User: The target is KdsC, a 3-deoxy-D-manno-octulosonate 8-phosphate phosphatase from a Marinimicrobia bacterium.

Target sequence: MISKQNIDKAKLVKLVVTDIDGVWTDSKMYYSDKGLYMKAFSTYDGMAATLLQKYNFILAMVTSEYENIAILKNRADKLQIKELYFNEHNKLNRVKKIADKYKLEKNNIAYIGDDLNDLNALKYVGLSVSPKNAPILNYFKPDFITSREGGSGAFRDLVDLLFKAQNISPKY

Starting minibinder: HPPLTPVQRNAERILRVARRFARSQGDESPEARRNAREAVAGLERVVADPRATPQDLRRVLQAAADADDQLEGLLNLFRQ

The two are predicted to dock like this:
Amino acid sequence: MISKQNIDKAKLVKLVVTDIDGVWTDSKMYYSDKGLYMKAFSTYDGMAATLLQKYNFILAMVTSEYENIAILKNRADKLQIKELYFNEHNKLNRVKKIADKYKLEKNNIAYIGDDLNDLNALKYVGLSVSPKNAPILNYFKPDFITSREGGSGAFRDLVDLLFKAQNISPKY
Amino acid sequence: HPPLTPVQRNAERILRVARRFARSQGDESPEARRNAREAVAGLERVVADPRATPQDLRRVLQAAADADDQLEGLLNLFRQ
């Protein structure tokens, strides 16, 4: 599951860029006659985001979502995630802009995504990651496939890999 | 009370998103909060003006994106 090559790549990571739907969620969309009204998030991923930022990693959320941004904004605010980019249709371009802002190279970037609109970003970054149930796995083999599914701790698995690779024993 | 023009309706849809960003978020981004509030104010002026043009709306959204990269999503909602 965790190869030496993946450990070596994870040692270089300083920036984590994450898709939301299908990574932090189980890809289900909950609609009423008033539109999208709910998303469900795992507490495992919430703790992972809190710890990741405590240990000086940069965390950014990038999503193509545009309909009910308040849900995502509320989640990001609770976890003190400063970098939320919504209605993004060129995720690779956004990844590059974030990296340039922090003076980082592609080898410093981990990206976790689940579907074809993540493909160009996944191909670009130094550590590519997908949930084990992600549709992108039919088209692309990322460096690391999480043992947990999207919405059930897939993001947590990435953070745990980074901490292991960088010899961080996190304290809450 | 006349119906909103297409520009005013478009501004109103974008304004709903901008208001969600203008809410208090915490201490880390007072500048981001101010930038979101300025975007809200600009959009409110467009919504209130039946003579507003698509260019007026675009100028408001461009100013928001220039001030805060996270507000570029609002400009991306603008329909040409």
């Amino acid at each position: 599951m965790i190869s030496k090559q993946n450990i070596d790549k994870a040692k270089l990571v300083k920036l984590v860029v994450t898709d939301i739907d299908g990574v932090w969620t189980d890809s289900k969309m909950y609609y009423s006659d008033k539109g999208l009204y709910m998303k469900a998030f795992s507490t495992y991923d919430g703790m992972a985001a809190t710890l990741l930022q405590k240990y000086n990693f940069i965390l950014a959320m990038v999503t193509s979502e545009y309909e009910n941004i308040a849900i995502l904004k509320n989640r990001a605010d609770k976890l003190q995630i400063k970098e939320l980019y919504f209605n993004e249709h060129n995720k690779l371009n956004r990844v590059k802009k974030i990296a340039d802002k922090y003076k980082l190279e592609k080898n410093n970037i981990a990206y976790i995504g689940d579907d074809l609109n993540d493909l160009n970003a996944l191909k670009y970054v130094g550590l590519s990651v997908s949930p084990k149930n992600a549709p992108i796995l039919n088209y692309f083999k990322p460096d690391f496939i999480t043992s947990r599914e999207g919405g059930s701790g897939a993001f947590r698995d990435l953070v745990d890999l980074l901490f292991k690779a960088q010899n961080i024993s996190p304290k809450y | 009370h006349p119906p909103l023009t297409p520009v005013q309706r478009n501004a109103e849809r974008i304004l709903r998103v901008a208001r969600r960003f203008a809410r208090s978020q915490g201490d880390e981004s007072p500048e981001a909060r101010r930038n979101a509030r300025e975007a809200v104010a600009g959009l409110e002026r467009v919504v209130a003006d039946p003579r507003a043009t698509p260019q007026d709306l675009r100028r408001v959204l461009q100013a928001a994106a220039d001030a805060d990269d996270q507000l570029e999503g609002l400009l991306n909602l603008f329909r040409q």

Reply: None of these binders has been made or tested; all structures and outcomes are predictions.

User: Would L74I with L77I, in the binder's fourth helix, hurt its grip?

Reply: Yes, the pair is predicted to weaken binding. Isoleucine generally suits helices less than leucine, but neither design has a reliable placement on the target, so contacts offer no explanation. The start remains the running best.

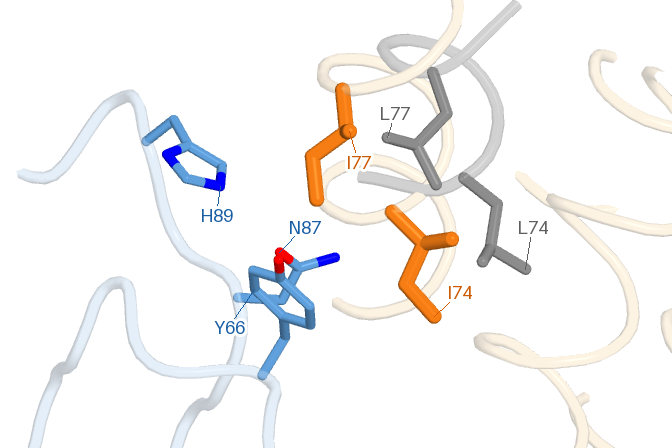
L74I and L77I near target Tyr66, Asn87 and His89, overlaid on the variant's pose, with old side chains gray, new ones orange and target residues blue. Each close-up shows one of several predicted models, with close polar atoms joined by dashes; some don't hold up in repeat predictions, and the text doesn't count them.

User: Should V17L in the first helix, with D69L in the fourth, bind worse than the running best?

Reply: Yes, it is expected to, and both edits are dropped. They enlarge a hydrophobic side chain and remove a charge, but the binder's position is still too uncertain to say which matters.

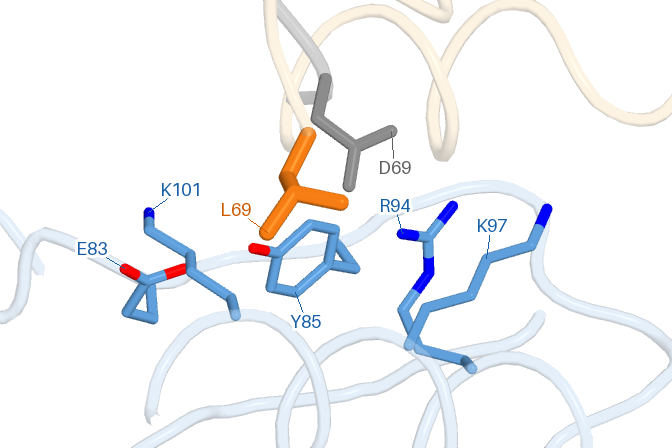
D69L near target Glu83, Tyr85, Arg94, Lys97 and Lys101.

User: How does R20Q, in the first helix, stack up?

Reply: Far ahead in predicted binding, making it the running best. The binder now takes a definite position, with its Gln20 against target Asn68 and Ala70 and hydrogen-bonded to the Ile69 backbone. A shorter, neutral amide may fit here more easily than arginine.

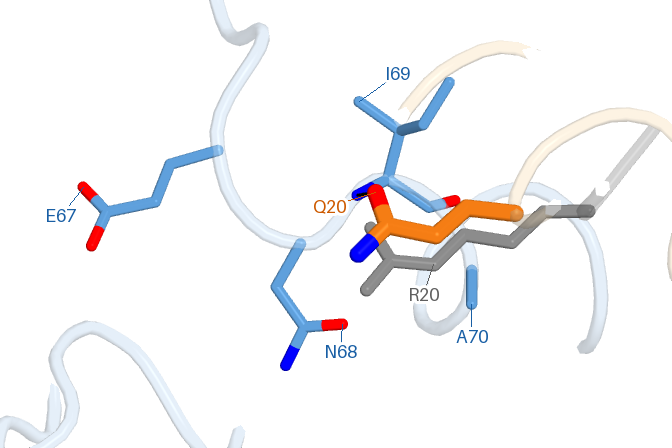
R20Q beside target Asn68, Ile69 and Ala70.

User: Is Q20F worth pursuing, together with Q80L at the binder's tail?

Reply: No, modelled binding is far worse, and the placement becomes uncertain. Neither replacement can make the glutamines' side-chain hydrogen bonds, from binder position 20 to target Ile69 and from position 80 to target Asn87. Either loss could matter.

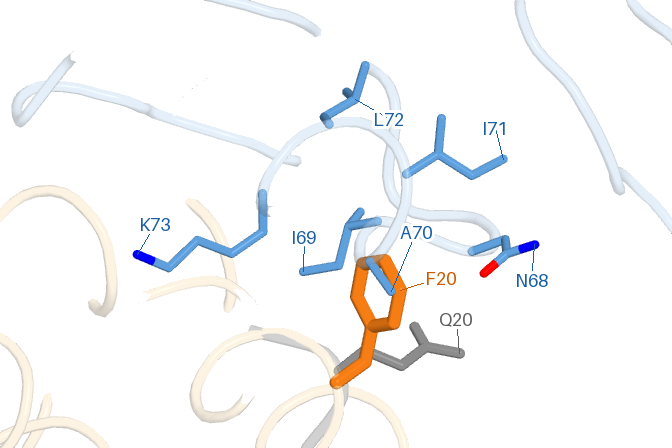
Q20F laid onto the earlier pose, near target Asn68, Ile69 and Ala70.

User: What happens with F21Y in the first helix and D27N in the following loop?

Reply: Predicted binding goes up, and both edits carry forward. Binder Tyr21 keeps phenylalanine's contacts with target Lys73 and Phe86 but loses Ile69. Binder Val17 also leaves Phe86, and Gln20 loses its Ile69 bond and Ala70 contact. Position 27 only grazes target Asp77 before and after, but removing its negative charge may ease repulsion.

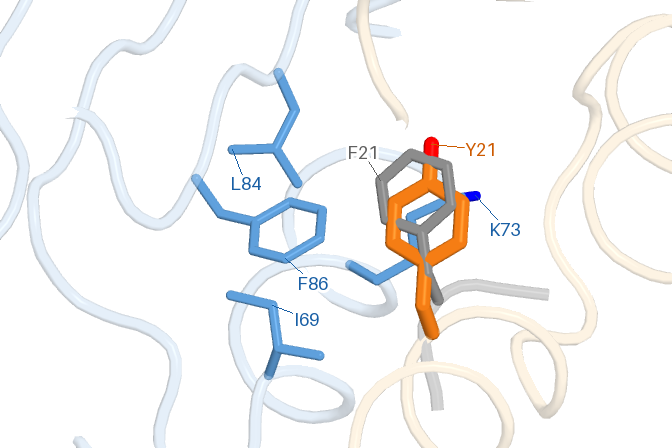
F21Y among target Ile69, Lys73, Leu84 and Phe86.

User: Would Q25M, in that loop, hurt the grip?

Reply: No, it is predicted to improve it, and joins the running best. Glutamine brushes target Asn74, while methionine skims Lys73 and Asp77. The benefit may be indirect: binder Val17 and Gln20 recover the contacts lost in the previous step, although binder Ser24 loses a hydrogen bond to Asp77.

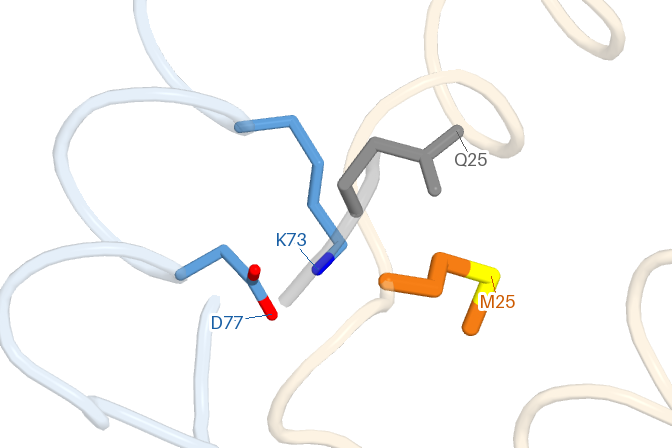
Q25M near target Lys73 and Asp77, overlaid on the new pose.

User: Should N27S with L77F bind worse than the running best?

Reply: Yes, far worse by prediction. Binder Asn27 makes backbone-mediated hydrogen bonds with target Asp77 and rests against target Gln80; serine retains only hydrogen bonding to Asp77. Phenylalanine meets target Tyr66 as leucine does. Other contacts shift, with binder Val17 leaving target Phe86, and neither edit can be blamed alone.

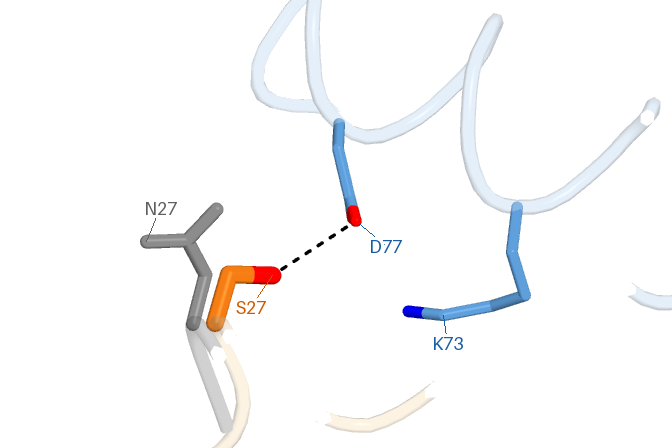
N27S near target Lys73 and Asp77, overlaid on the new pose.

User: How does S24K in the loop, paired with L74Y, compare?

Reply: Far behind in computed binding, with no dependable placement. In the running best, binder Ser24 nestles against target Lys73 and Asn74, its backbone bonding to Lys73, while binder Leu74 meets target Phe86. Larger side chains may crowd either site, and the new lysine could repel Lys73.

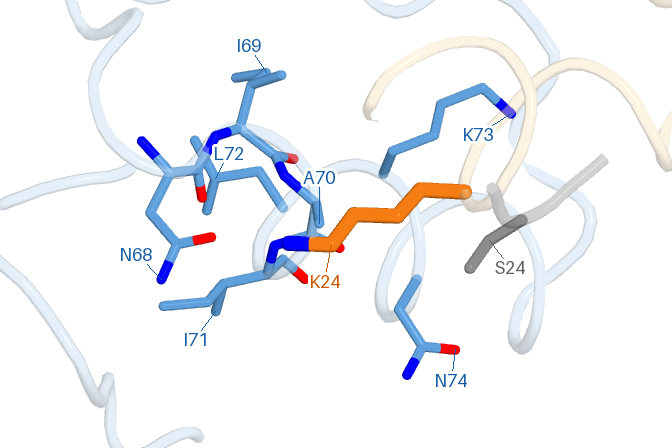
S24K laid onto the earlier pose, near target Ala70, Lys73 and Asn74.

User: Is N27D alone worth pursuing?

Reply: No, predicted binding falls sharply. Aspartate still touches target Asp77, but puts like charges together and loses asparagine's hydrogen bonds and its contact with target Gln80. Binder Gln20 and Ser24 lose contacts too. This isolated reversal suggests that removing the charge helped earlier.

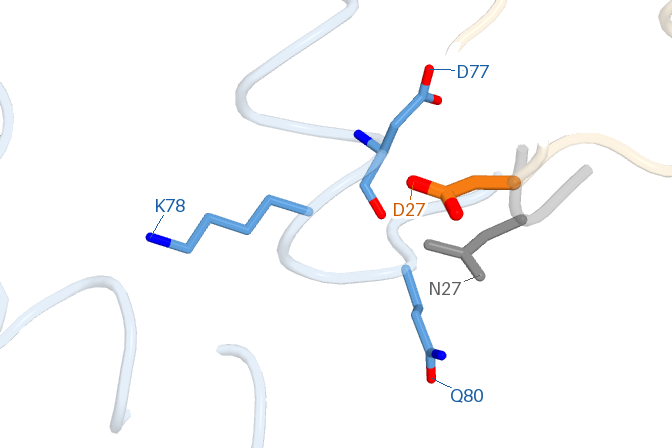
N27D beside target Asp77, Lys78 and Gln80.

User: What happens with Q70F and L77Y, both in the fourth helix?

Reply: Binding is expected to drop steeply, and no clear pose emerges. Binder Gln70 lies against target Tyr85 and hydrogen-bonds to the backbone of Lys82 and Leu84. Phenylalanine cannot make those bonds, though its bulk, or the new tyrosine's near target Tyr66, could equally be responsible.

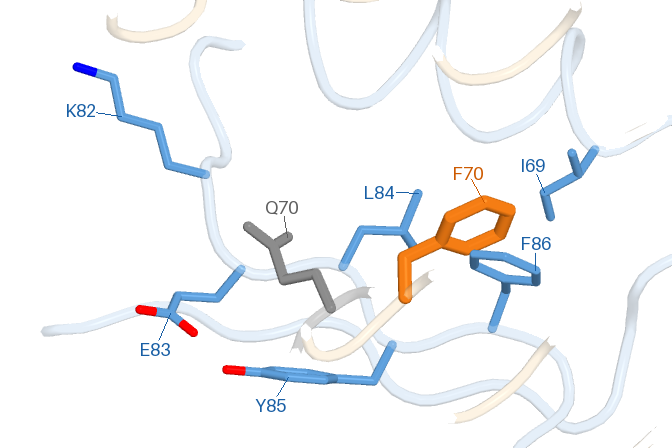
Q70F laid onto the earlier pose, near target Lys82, Leu84 and Tyr85.

User: Would S24W with Q70I hurt the grip?

Reply: Yes, predicted binding weakens greatly, and the binder's position is unresolved. Tryptophan may be too large for serine's place against target Lys73 and Asn74, while isoleucine removes a polar group near the target backbone. This step cannot separate those effects.

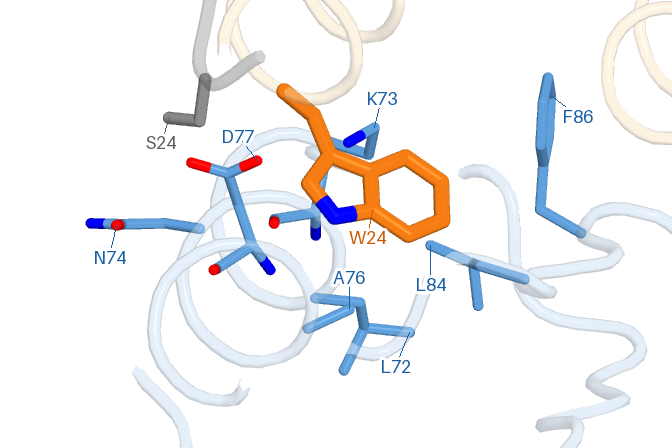
S24W laid onto the earlier pose, near target Lys73, Asn74 and Asp77.

User: Should S24G bind worse than the running best?

Reply: Yes, it is modelled as worse. Glycine only brushes target Lys73, Asn74 and Asp77, without serine's close fit or backbone bond to Lys73. Binder Asn27 also shifts its packing from target Gln80 to Asp77. A small side chain may fill the space and steady the loop better than none.

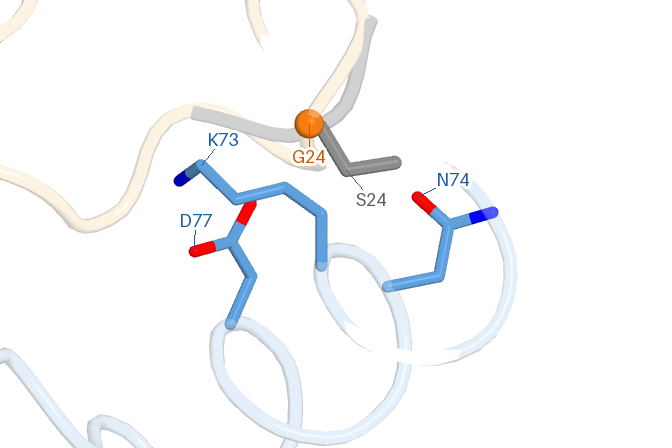
S24G beside target Lys73, Asn74 and Asp77.

User: How does Y21K stack up?

Reply: Far behind in predicted binding, without a trustworthy pose. The binder's tyrosine lies against target Lys73 and Phe86. Lysine removes that aromatic surface and probably brings a positive charge close to Lys73.

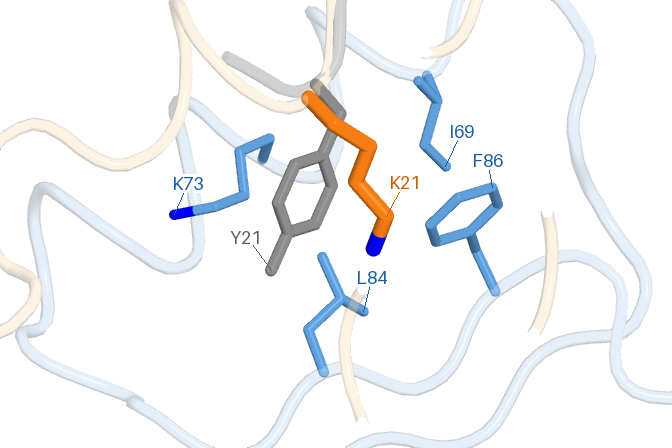
Y21K laid onto the earlier pose, near target Lys73 and Phe86.

User: Is M25L worth pursuing?

Reply: No, computed binding is much worse. Leucine grazes target Lys73 but no longer Asp77. Binder Val17 loses target Phe86, and binder Gln20 loses its Ile69 bond and Ala70 contact, although binder Tyr21, Ser24 and Gln70 gain packing. Methionine's flexible, nonpolar chain may help seat the first helix.

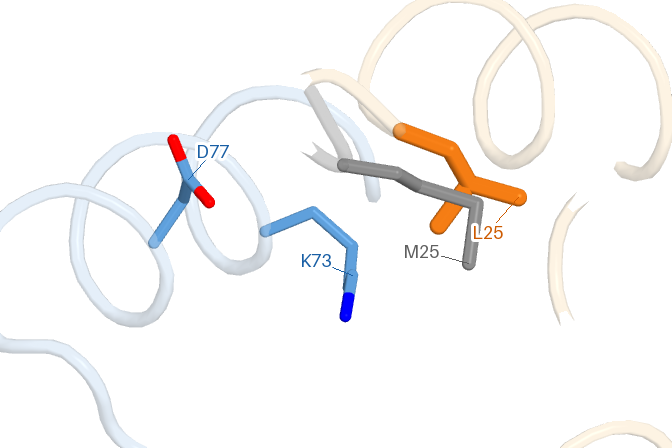
M25L near target Lys73 and Asp77.

User: What happens with E28Q in the loop, together with Q70T?

Reply: Predicted binding rises, and both edits are kept. Binder Glu28 forms a salt bridge with target Lys73 but sits near negative Asp77. Glutamine instead hydrogen-bonds to Asp77 and the target's Ile81 backbone. Binder Thr70 stays against target Tyr85 while giving up the bonds to Lys82 and Leu84, and binder Asp69 gains a hydrogen bond to Tyr85. Binder Ser24 and Asn27 also settle against Asp77. Relieved repulsion is plausible, but neither edit is isolated.

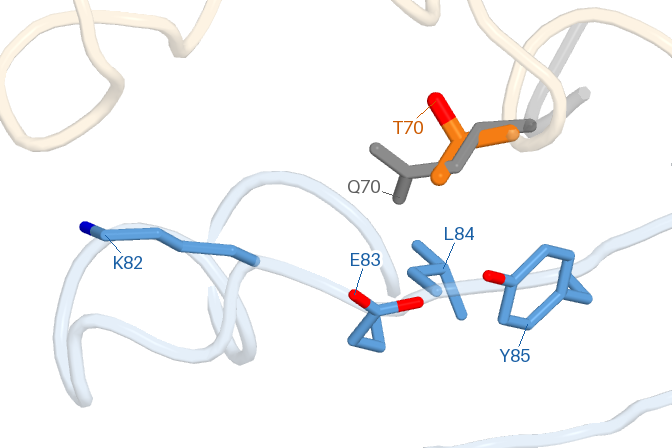
Q70T beside target Lys82, Glu83, Leu84 and Tyr85.

User: Which design is best overall?

Reply: The one carrying R20Q, F21Y, Q25M, D27N, E28Q and Q70T, which has a confidently modelled interface and is predicted to bind far better than the start.

Its sequence: HPPLTPVQRNAERILRVARQYARSMGNQSPEARRNAREAVAGLERVVADPRATPQDLRRVLQAAADADDTLEGLLNLFRQ

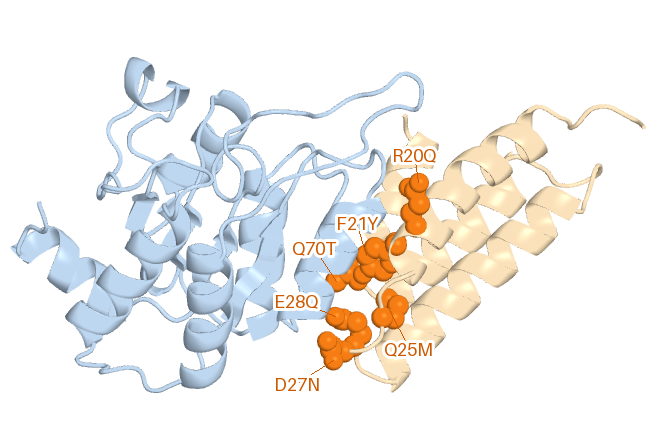
The final complex, with the target pale blue, the binder pale orange and side chains changed from the start as orange spheres.

User: What does this target want from a binder?

Reply: The predictions favor neutral, hydrogen-bonding side chains facing target Asp77, most clearly binder Asn27 and possibly Gln28. In the same loop, they prefer a small serine at 24, and methionine over glutamine or leucine at 25. On the first helix, they favor glutamine at 20, reaching the target's Ile69 backbone, and an aromatic ring at 21, which joins binder Val17 and Leu74 around target Phe86.

On the fourth helix, binder Asp69 and Thr70 cover target Tyr85, and Leu77 meets target Tyr66. Binder Asp69 and Glu72 form salt bridges with the target's basic patch of Arg94, Lys97 and Lys101, though no step isolates their value.

The predictions argue against negative charge at binder position 27, positive charge at 20 or 21, and glycine at 24. Bulky residues at 24 and aromatics at 70, 74 or 77 also look unfavorable, but that evidence comes only from paired edits.